# Mutating a nanobody against a plant copper chaperone

The target is a cytochrome c oxidase copper chaperone from flowering plants (Mesangiospermae).

Target sequence: MGNSTSVKTEASDSAEQPAAPAPAPETKPKKKICCACPDTKKLRDDCIVQNGEDACGKFIEAHLQCLRAEGFNV

Starting nanobody, numbered sequentially along the chain: EVQLVESGGGLVQTGDSLRLSCAASGSLAGADILAWFRQAPGKQRELVARVRDDDSISYADFAKVRFTISRDTAKQTVYLQMSSLRPEDTAVYYCAVIRSERLYWGQGTQVTVSS

The predicted pose of the binder on its target:
């Protein structure tokens, strides 16, 4: 069971991020680490281009957390 | 480890066109964003245009009609085509690359538009 976040009773959290460590469903993390987690990567990169890397620590950390959930050792 | 060299700047007149080039002397493999910025005297540096590694492009409002960003992936070069230049476009134009959460800058090229 991914997490007990299912306790969120309202807000349709079609929030894609959580649902699933659905482990996939299959063996897809076949991308290299540079290319995994495209959604958090785009947010990190957009923040950096707009604000400089020093202002984007939260987005950098969010991307790292996504990579860890995908099985990368970071 | 990535060095960026801008070229193509200069003094031009209102209404002229100018193409800026940015060549990388290192590898742009894995670059996440290629971008142009500009900074006019006494103003903050501002994004002009950027292209992501999936080829999506975004422009600042002042650039949407008059400027075009493009790249030649074989030559590791990004371009900024500027048309209908006006005096308020006078600035130092910087090429920038994001790779692995680091932002790399060129030295900038001066564009001066006289009336």
């Amino acid at each position: 069971m991914g997490n007990s976040t299912s306790v969120k009773t309202e807000a349709s959290d079609s929030a894609e991020q959580p649902a699933a460590p659905a482990p996939a469903p299959e063996t897809k993390p076949k991308k290299k680490i540079c290319c995994a987690c495209p959604d958090t990567k785009k947010l990190r990169d957009d923040c950096i281009v707009q604000n400089g890397e020093d202002a984007c620590g939260k987005f950098i950390e969010a991307h790292l957390q996504c990579l860890r959930a995908e099985g990368f050792n970071v | 480890e990535v060095q960026l060299v801008e070229s193509g700047g200069g003094l031009v007149q209102t209404g002229d066109s100018l193409r800026l080039s940015c060549a990388a002397s290192g590898s742009l493999a894995g670059a996440d964003i290629l971008a142009w910025f500009r900074q006019a005297p006494g103003k903050q540096r501002e994004l002009v245009a950027r292209v992501r590694d999936d080829d999506s492009i975004s422009y600042a409002d002042f650039a949407k009609v008059r400027f075009t960003i493009s790249r030649d992936t074989a030559k590791q070069t990004v371009y900024l085509q500027m048309s209908s230049l006006r005096p308020e476009d006078t600035a130092v134009y910087y090429c920038a690359v994001i790779r692995s959460e680091r932002l790399y800058w060129g030295q900038g090229t001066q564009v001066t538009v006289s009336s």

All structures and binding outcomes here are computed predictions, not measurements.

## Mutant 1: D53N

D53N underperforms the starting sequence in silico. It swaps a CDR2 carboxylate for a neutral amide, but neither nanobody can be placed reliably on the target, so contacts offer no explanation.

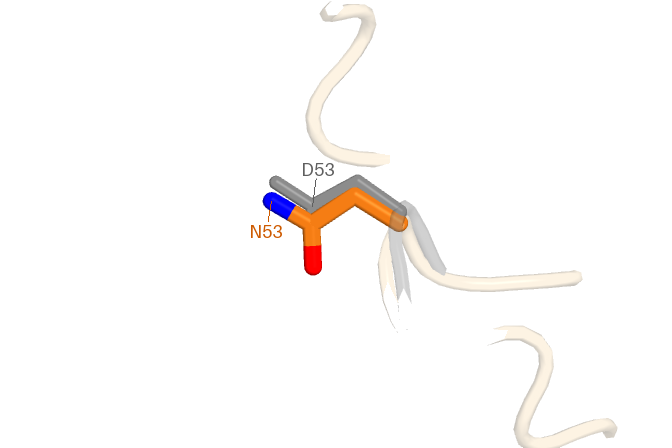
D53N with the parent overlaid on the mutant's pose and no target residue in range; close-ups show old side chains gray, new ones orange and target residues blue. Each close-up shows one of several predicted models, with close polar atoms joined by dashes; the text goes by what most predictions agree on, which may be fewer bonds.

## Mutant 2: R102N

With R102N, predicted binding is reduced. CDR3 loses a long, positive side chain, and the binding position remains uncertain.

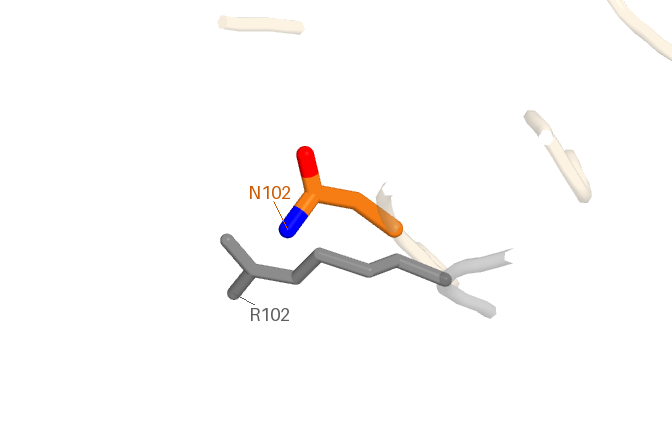
R102N with the parent overlaid on the mutant's pose and no target residue in range.

## Mutant 3: R99L+E101D

R99L+E101D is predicted to be harmful. It replaces one CDR3 charge with a hydrophobic group and shortens an acid, again without a dependable interface to interpret. The starting sequence remains the parent sequence.

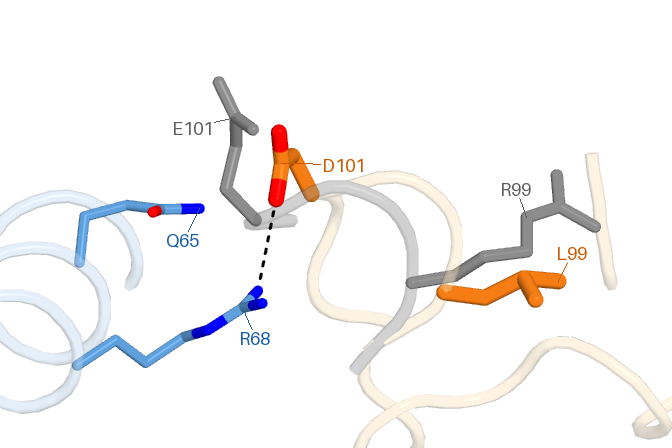
R99L+E101D near target Q65 and R68, with the parent overlaid on the mutant's pose.

## Mutant 4: I98V

I98V makes the modelled interaction much stronger. A defined complex appears, with V98 in CDR3 resting against I48 and V49 on a target helix. Valine is one carbon smaller than isoleucine but still branched and hydrophobic, so it may fit this patch more comfortably. This becomes the parent sequence.

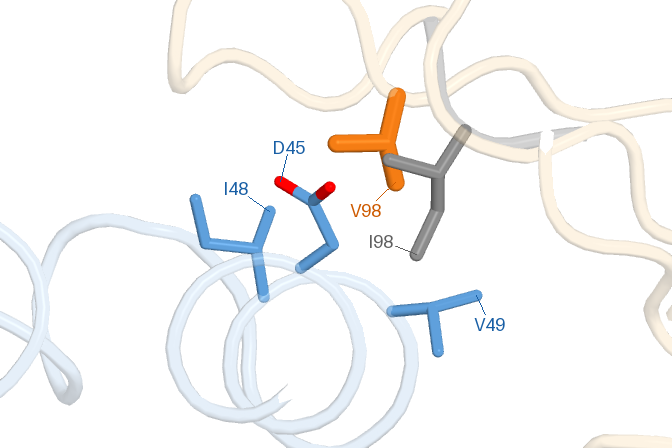
I98V beside target D45, I48 and V49.

## Mutant 5: D32R+E101Y

D32R+E101Y underperforms badly in silico, leaving no reliable complex. In the parent, D32 in CDR1 forms salt bridges with target K41 and R44, despite lying against the similarly charged target D45. The nanobody's E101 also pairs with target R44. Both acids disappear, and the new arginine would face positive charges, so either mutation could be responsible.

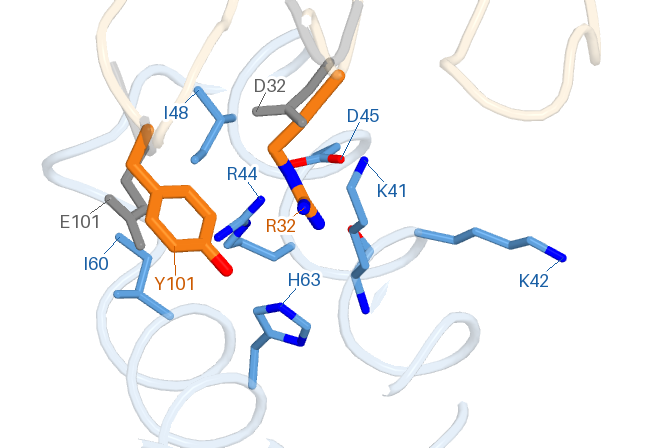
D32R+E101Y overlaid on the parent's pose, near target K41, R44, D45 and I48.

## Mutant 6: R52I+E101N

Predicted binding falls sharply with R52I+E101N, and the placement becomes uncertain. The parent's R52 in CDR2 bridges to target D46 while lying against the positive target K42. Isoleucine offers no polar group there, and asparagine cannot keep E101's salt bridge to target R44. Their separate effects are unresolved.

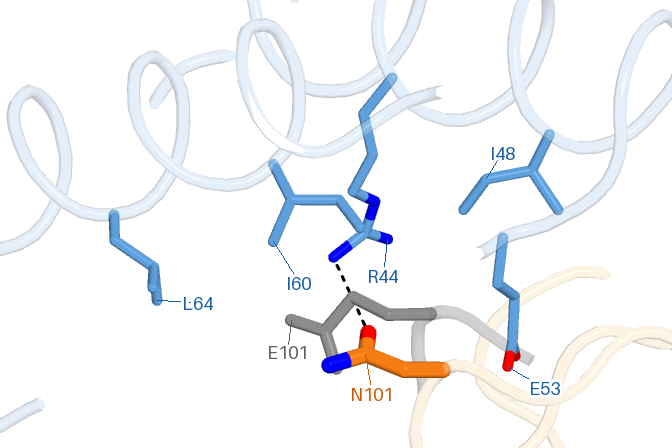
E101N near target R44, I48, E53 and I60.

## Mutant 7: D32G+L103S

D32G+L103S is predicted to be very harmful, with no trustworthy pose remaining. Glycine removes D32's salt bridges to target K41 and R44 and may loosen CDR1. L103 in CDR3 hydrogen-bonds to target E53 through the backbone, which serine could also do, so any cost there would probably be indirect.

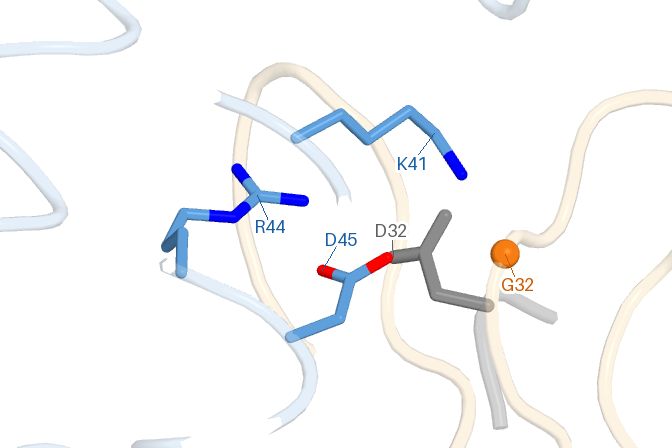
D32G near target K41, R44 and D45.

## Mutant 8: L34S+R52H

L34S+R52H outperforms the parent in silico and replaces it. H52 still lies against target K42 and hydrogen-bonds to target D46 in place of the salt bridge. Being mostly neutral, histidine may relieve repulsion from that lysine. CDR1 position 34 makes no persistent target contact as either residue, though an indirect contribution is possible. Elsewhere, L103 gains contact with target V49, while D32 loses its bridge to target R44.

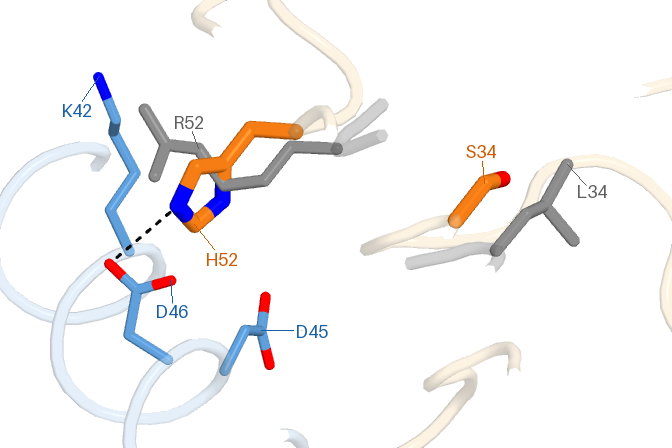
L34S+R52H, with target K42, D45 and D46.

## Mutant 9: D32V+D54W

The modelled interaction gets far weaker with D32V+D54W, and the nanobody has no dependable position. The parent's D32 pairs with target K41, and its D54 in CDR2 with target K42. Hydrophobic replacements would leave both lysines without these partners, and tryptophan adds considerable bulk.

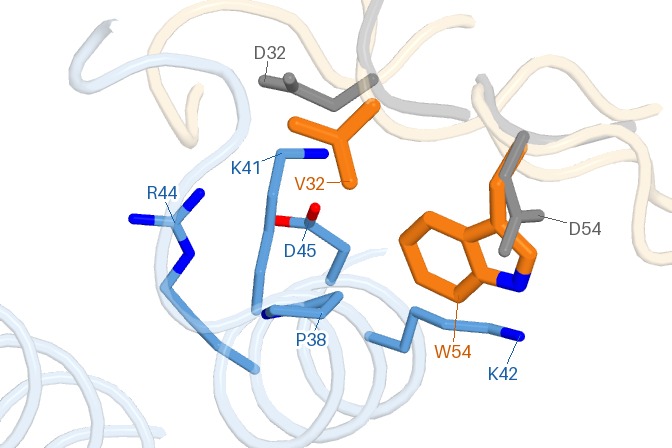
D32V+D54W overlaid on the parent's pose, near target K41, K42, R44 and D45.

## Mutant 10: D53E+D54Y

For D53E+D54Y, predicted binding is greatly reduced and the pose is unreliable. In the parent, these CDR2 aspartates bridge to target K41 and K42, respectively. Glutamate keeps the charge but extends its reach, while tyrosine removes it. Both failed mutants at position 54 replace its acid with a ring, though neither does so alone.

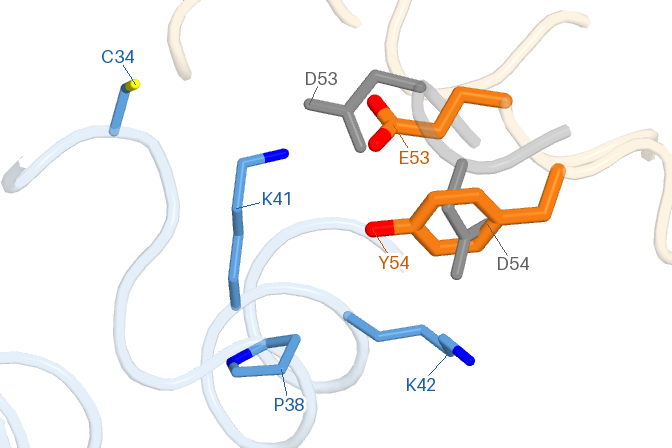
D53E+D54Y near target C34, P38, K41 and K42.

## Mutant 11: H52D

H52D is predicted to be harmless but no real help, so the parent keeps histidine. Aspartate gives up the contacts with target K42 and D46 and makes no lasting new ones, while the nanobody's D32 regains its bridge to target R44. Histidine's contacts therefore seem dispensable here, or their loss is offset.

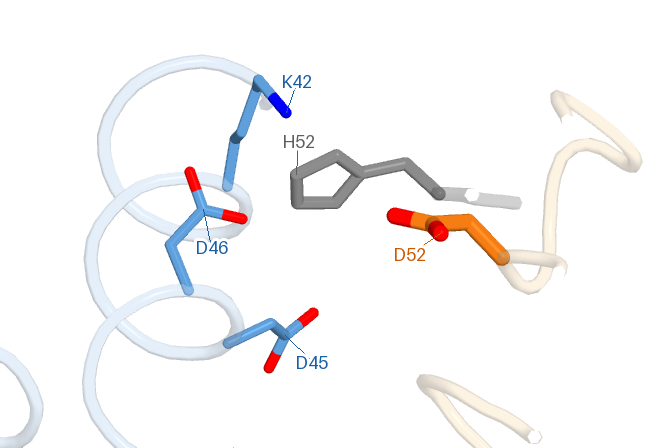
H52D near target K42, D45 and D46.

## Mutant 12: I33L+E101N

Predicted binding is improved by I33L+E101N, which becomes the parent sequence. L33 in CDR1 keeps isoleucine's contacts with target D45 and V49 but no longer touches target D46, and neighboring D32 loses its packing against target D45. N101 trades the salt bridge to target R44 for a hydrogen bond, staying against that arginine and touching target I60 instead of I48.

A short, neutral amide may suit this partly hydrophobic spot, but neither mutation can take the credit alone. E101N also appeared in mutant 6, which suggests that R52I or the different background caused that decline.

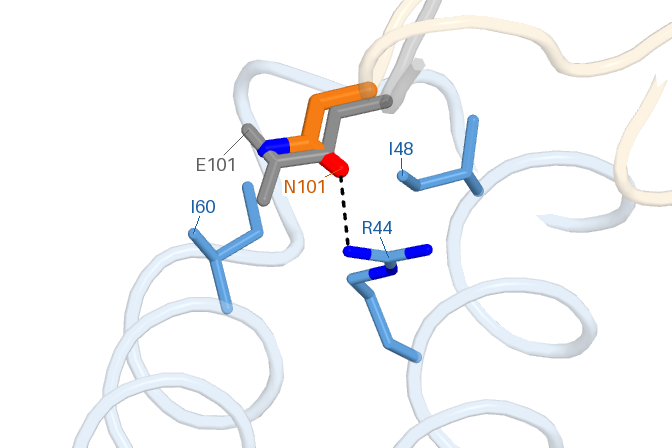
E101N beside target R44, I48 and I60.

## Mutant 13: V98P

V98P weakens the modelled interaction considerably. Proline touches the same target residues as valine: D45, I48 and V49. The nanobody even gains packing through L33, L47 and L103. However, its D53 loses the bridge to target K41, and D54 and N101 lose packing against target K42 and R44, respectively. Proline's rigid ring and missing backbone NH may reshape CDR3 enough to shift the whole interface.

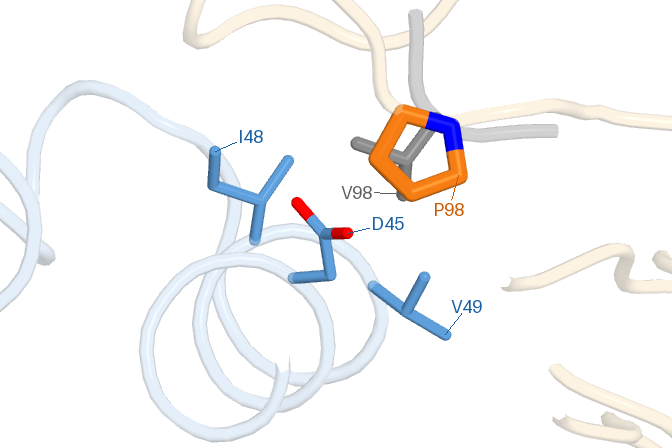
V98P beside target D45, I48 and V49.

## Mutant 14: L33F+R102G

L33F+R102G falls far below the parent in silico and cannot be positioned reliably. Phenylalanine may be too large for the space where L33 meets target D45 and V49. Glycine removes the R102 side chain, which lies against target E53, and could make CDR3 more flexible.

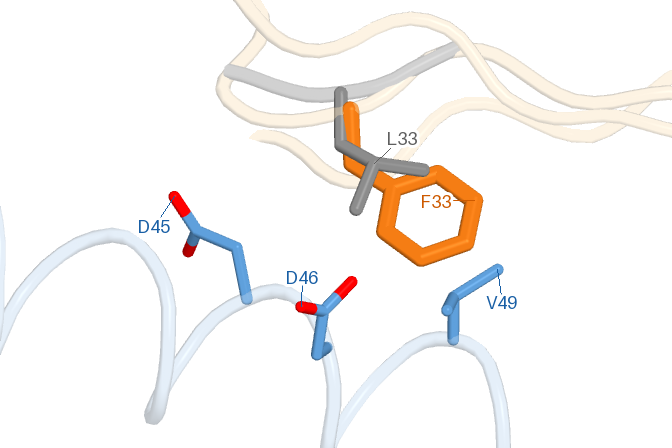
L33F overlaid on the parent's pose, near target D45, D46 and V49.

## Mutant 15: H52D+N101D

H52D+N101D is predicted to be strongly harmful, despite new salt bridges from D101 to target R44 and from R102 to target E53. D101 still touches target I60, but D52 abandons histidine's contacts and sits near the negative target D45. Meanwhile, D54 loses its bridge to target K42, and V98 loses contact with target V49.

H52D was tolerated in an earlier parent, so N101D, the combination or the changed background may be responsible. New salt bridges apparently do not make up for the disruption elsewhere.

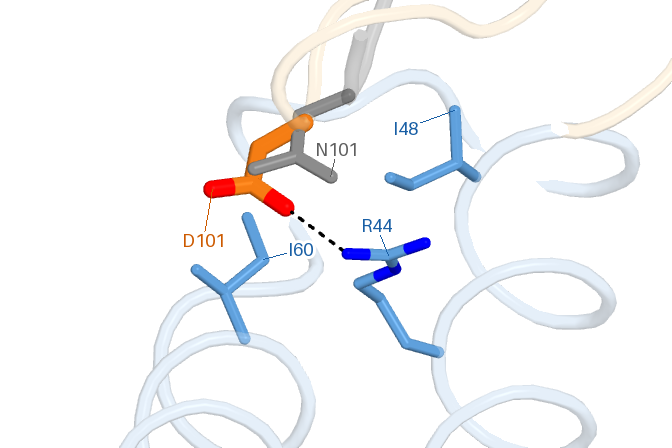
N101D beside target R44, I48 and I60.

## Mutant 16: H52K+D53K

With H52K+D53K, predicted binding drops steeply and no convincing complex forms. The parent's H52 touches target K42 and hydrogen-bonds to target D46, while its D53 pairs with target K41. Two new lysines would face the target's own two, plausibly turning attraction into repulsion.

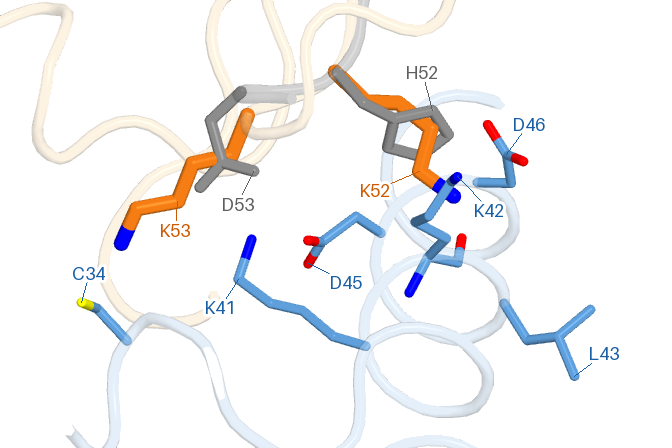
H52K+D53K overlaid on the parent's pose, near target K41, K42, D45 and D46.

## Mutant 17: L33H+L103T

L33H+L103T underperforms by a wide margin in silico, and the nanobody adopts a different pose. H33 touches target Q50 instead of D45 and V49. T103 contacts target D46 and V49 and hydrogen-bonds to target Q50, but the backbone bond to target E53 is gone. Making both leucines more polar may weaken the hydrophobic contacts that hold the parent in place.

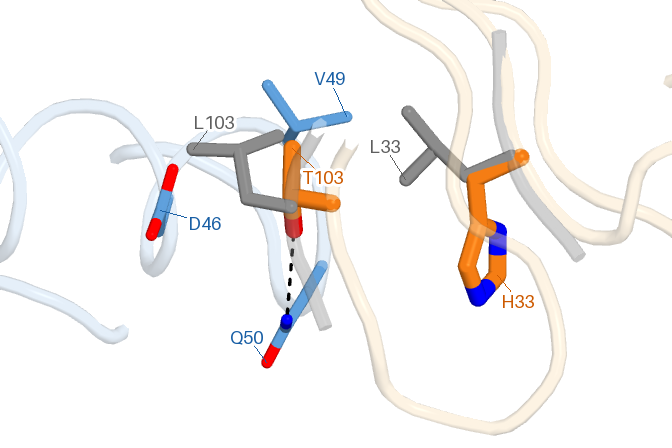
L33H+L103T near target D46, V49 and Q50, with the parent overlaid on the mutant's pose.

## What the predictions favor

The best design is mutant 12, carrying I33L+L34S+R52H+I98V+E101N. Its modelled interface is well defined, and its predicted binding is far better than that of the starting sequence.

Final nanobody: EVQLVESGGGLVQTGDSLRLSCAASGSLAGADLSAWFRQAPGKQRELVARVHDDDSISYADFAKVRFTISRDTAKQTVYLQMSSLRPEDTAVYYCAVVRSNRLYWGQGTQVTVSS

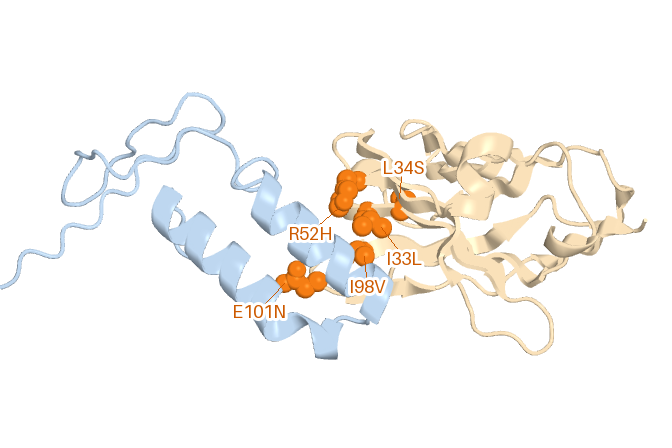
The final complex, with the target pale blue, the nanobody pale orange and mutated side chains as orange spheres.

The predictions favor hydrophobic side chains around target I48 and V49. The nanobody's V98 touches both, while L33, L103 and framework F37 also meet V49. Valine at 98 is the only improvement isolated by a single mutation, and it does much better than isoleucine or proline.

Beside this patch, the models favor acids facing the target's positive residues: D32 for target K41 and R44, D53 for target K41, and D54 for target K42. The nanobody's R50 supplies the opposite charge for target D46. Position 52, near both target K42 and D46, accommodates a mostly neutral histidine. In CDR3, N101 hydrogen-bonds to target R44, while R102 and the L103 backbone engage target E53.

The predictions argue against proline at 98 and, less firmly because the mutations came in pairs, against removing the acids at 32, 53 and 54, adding positive charge opposite the target's lysines, or putting bulkier or more polar residues in place of the leucines at 33 and 103.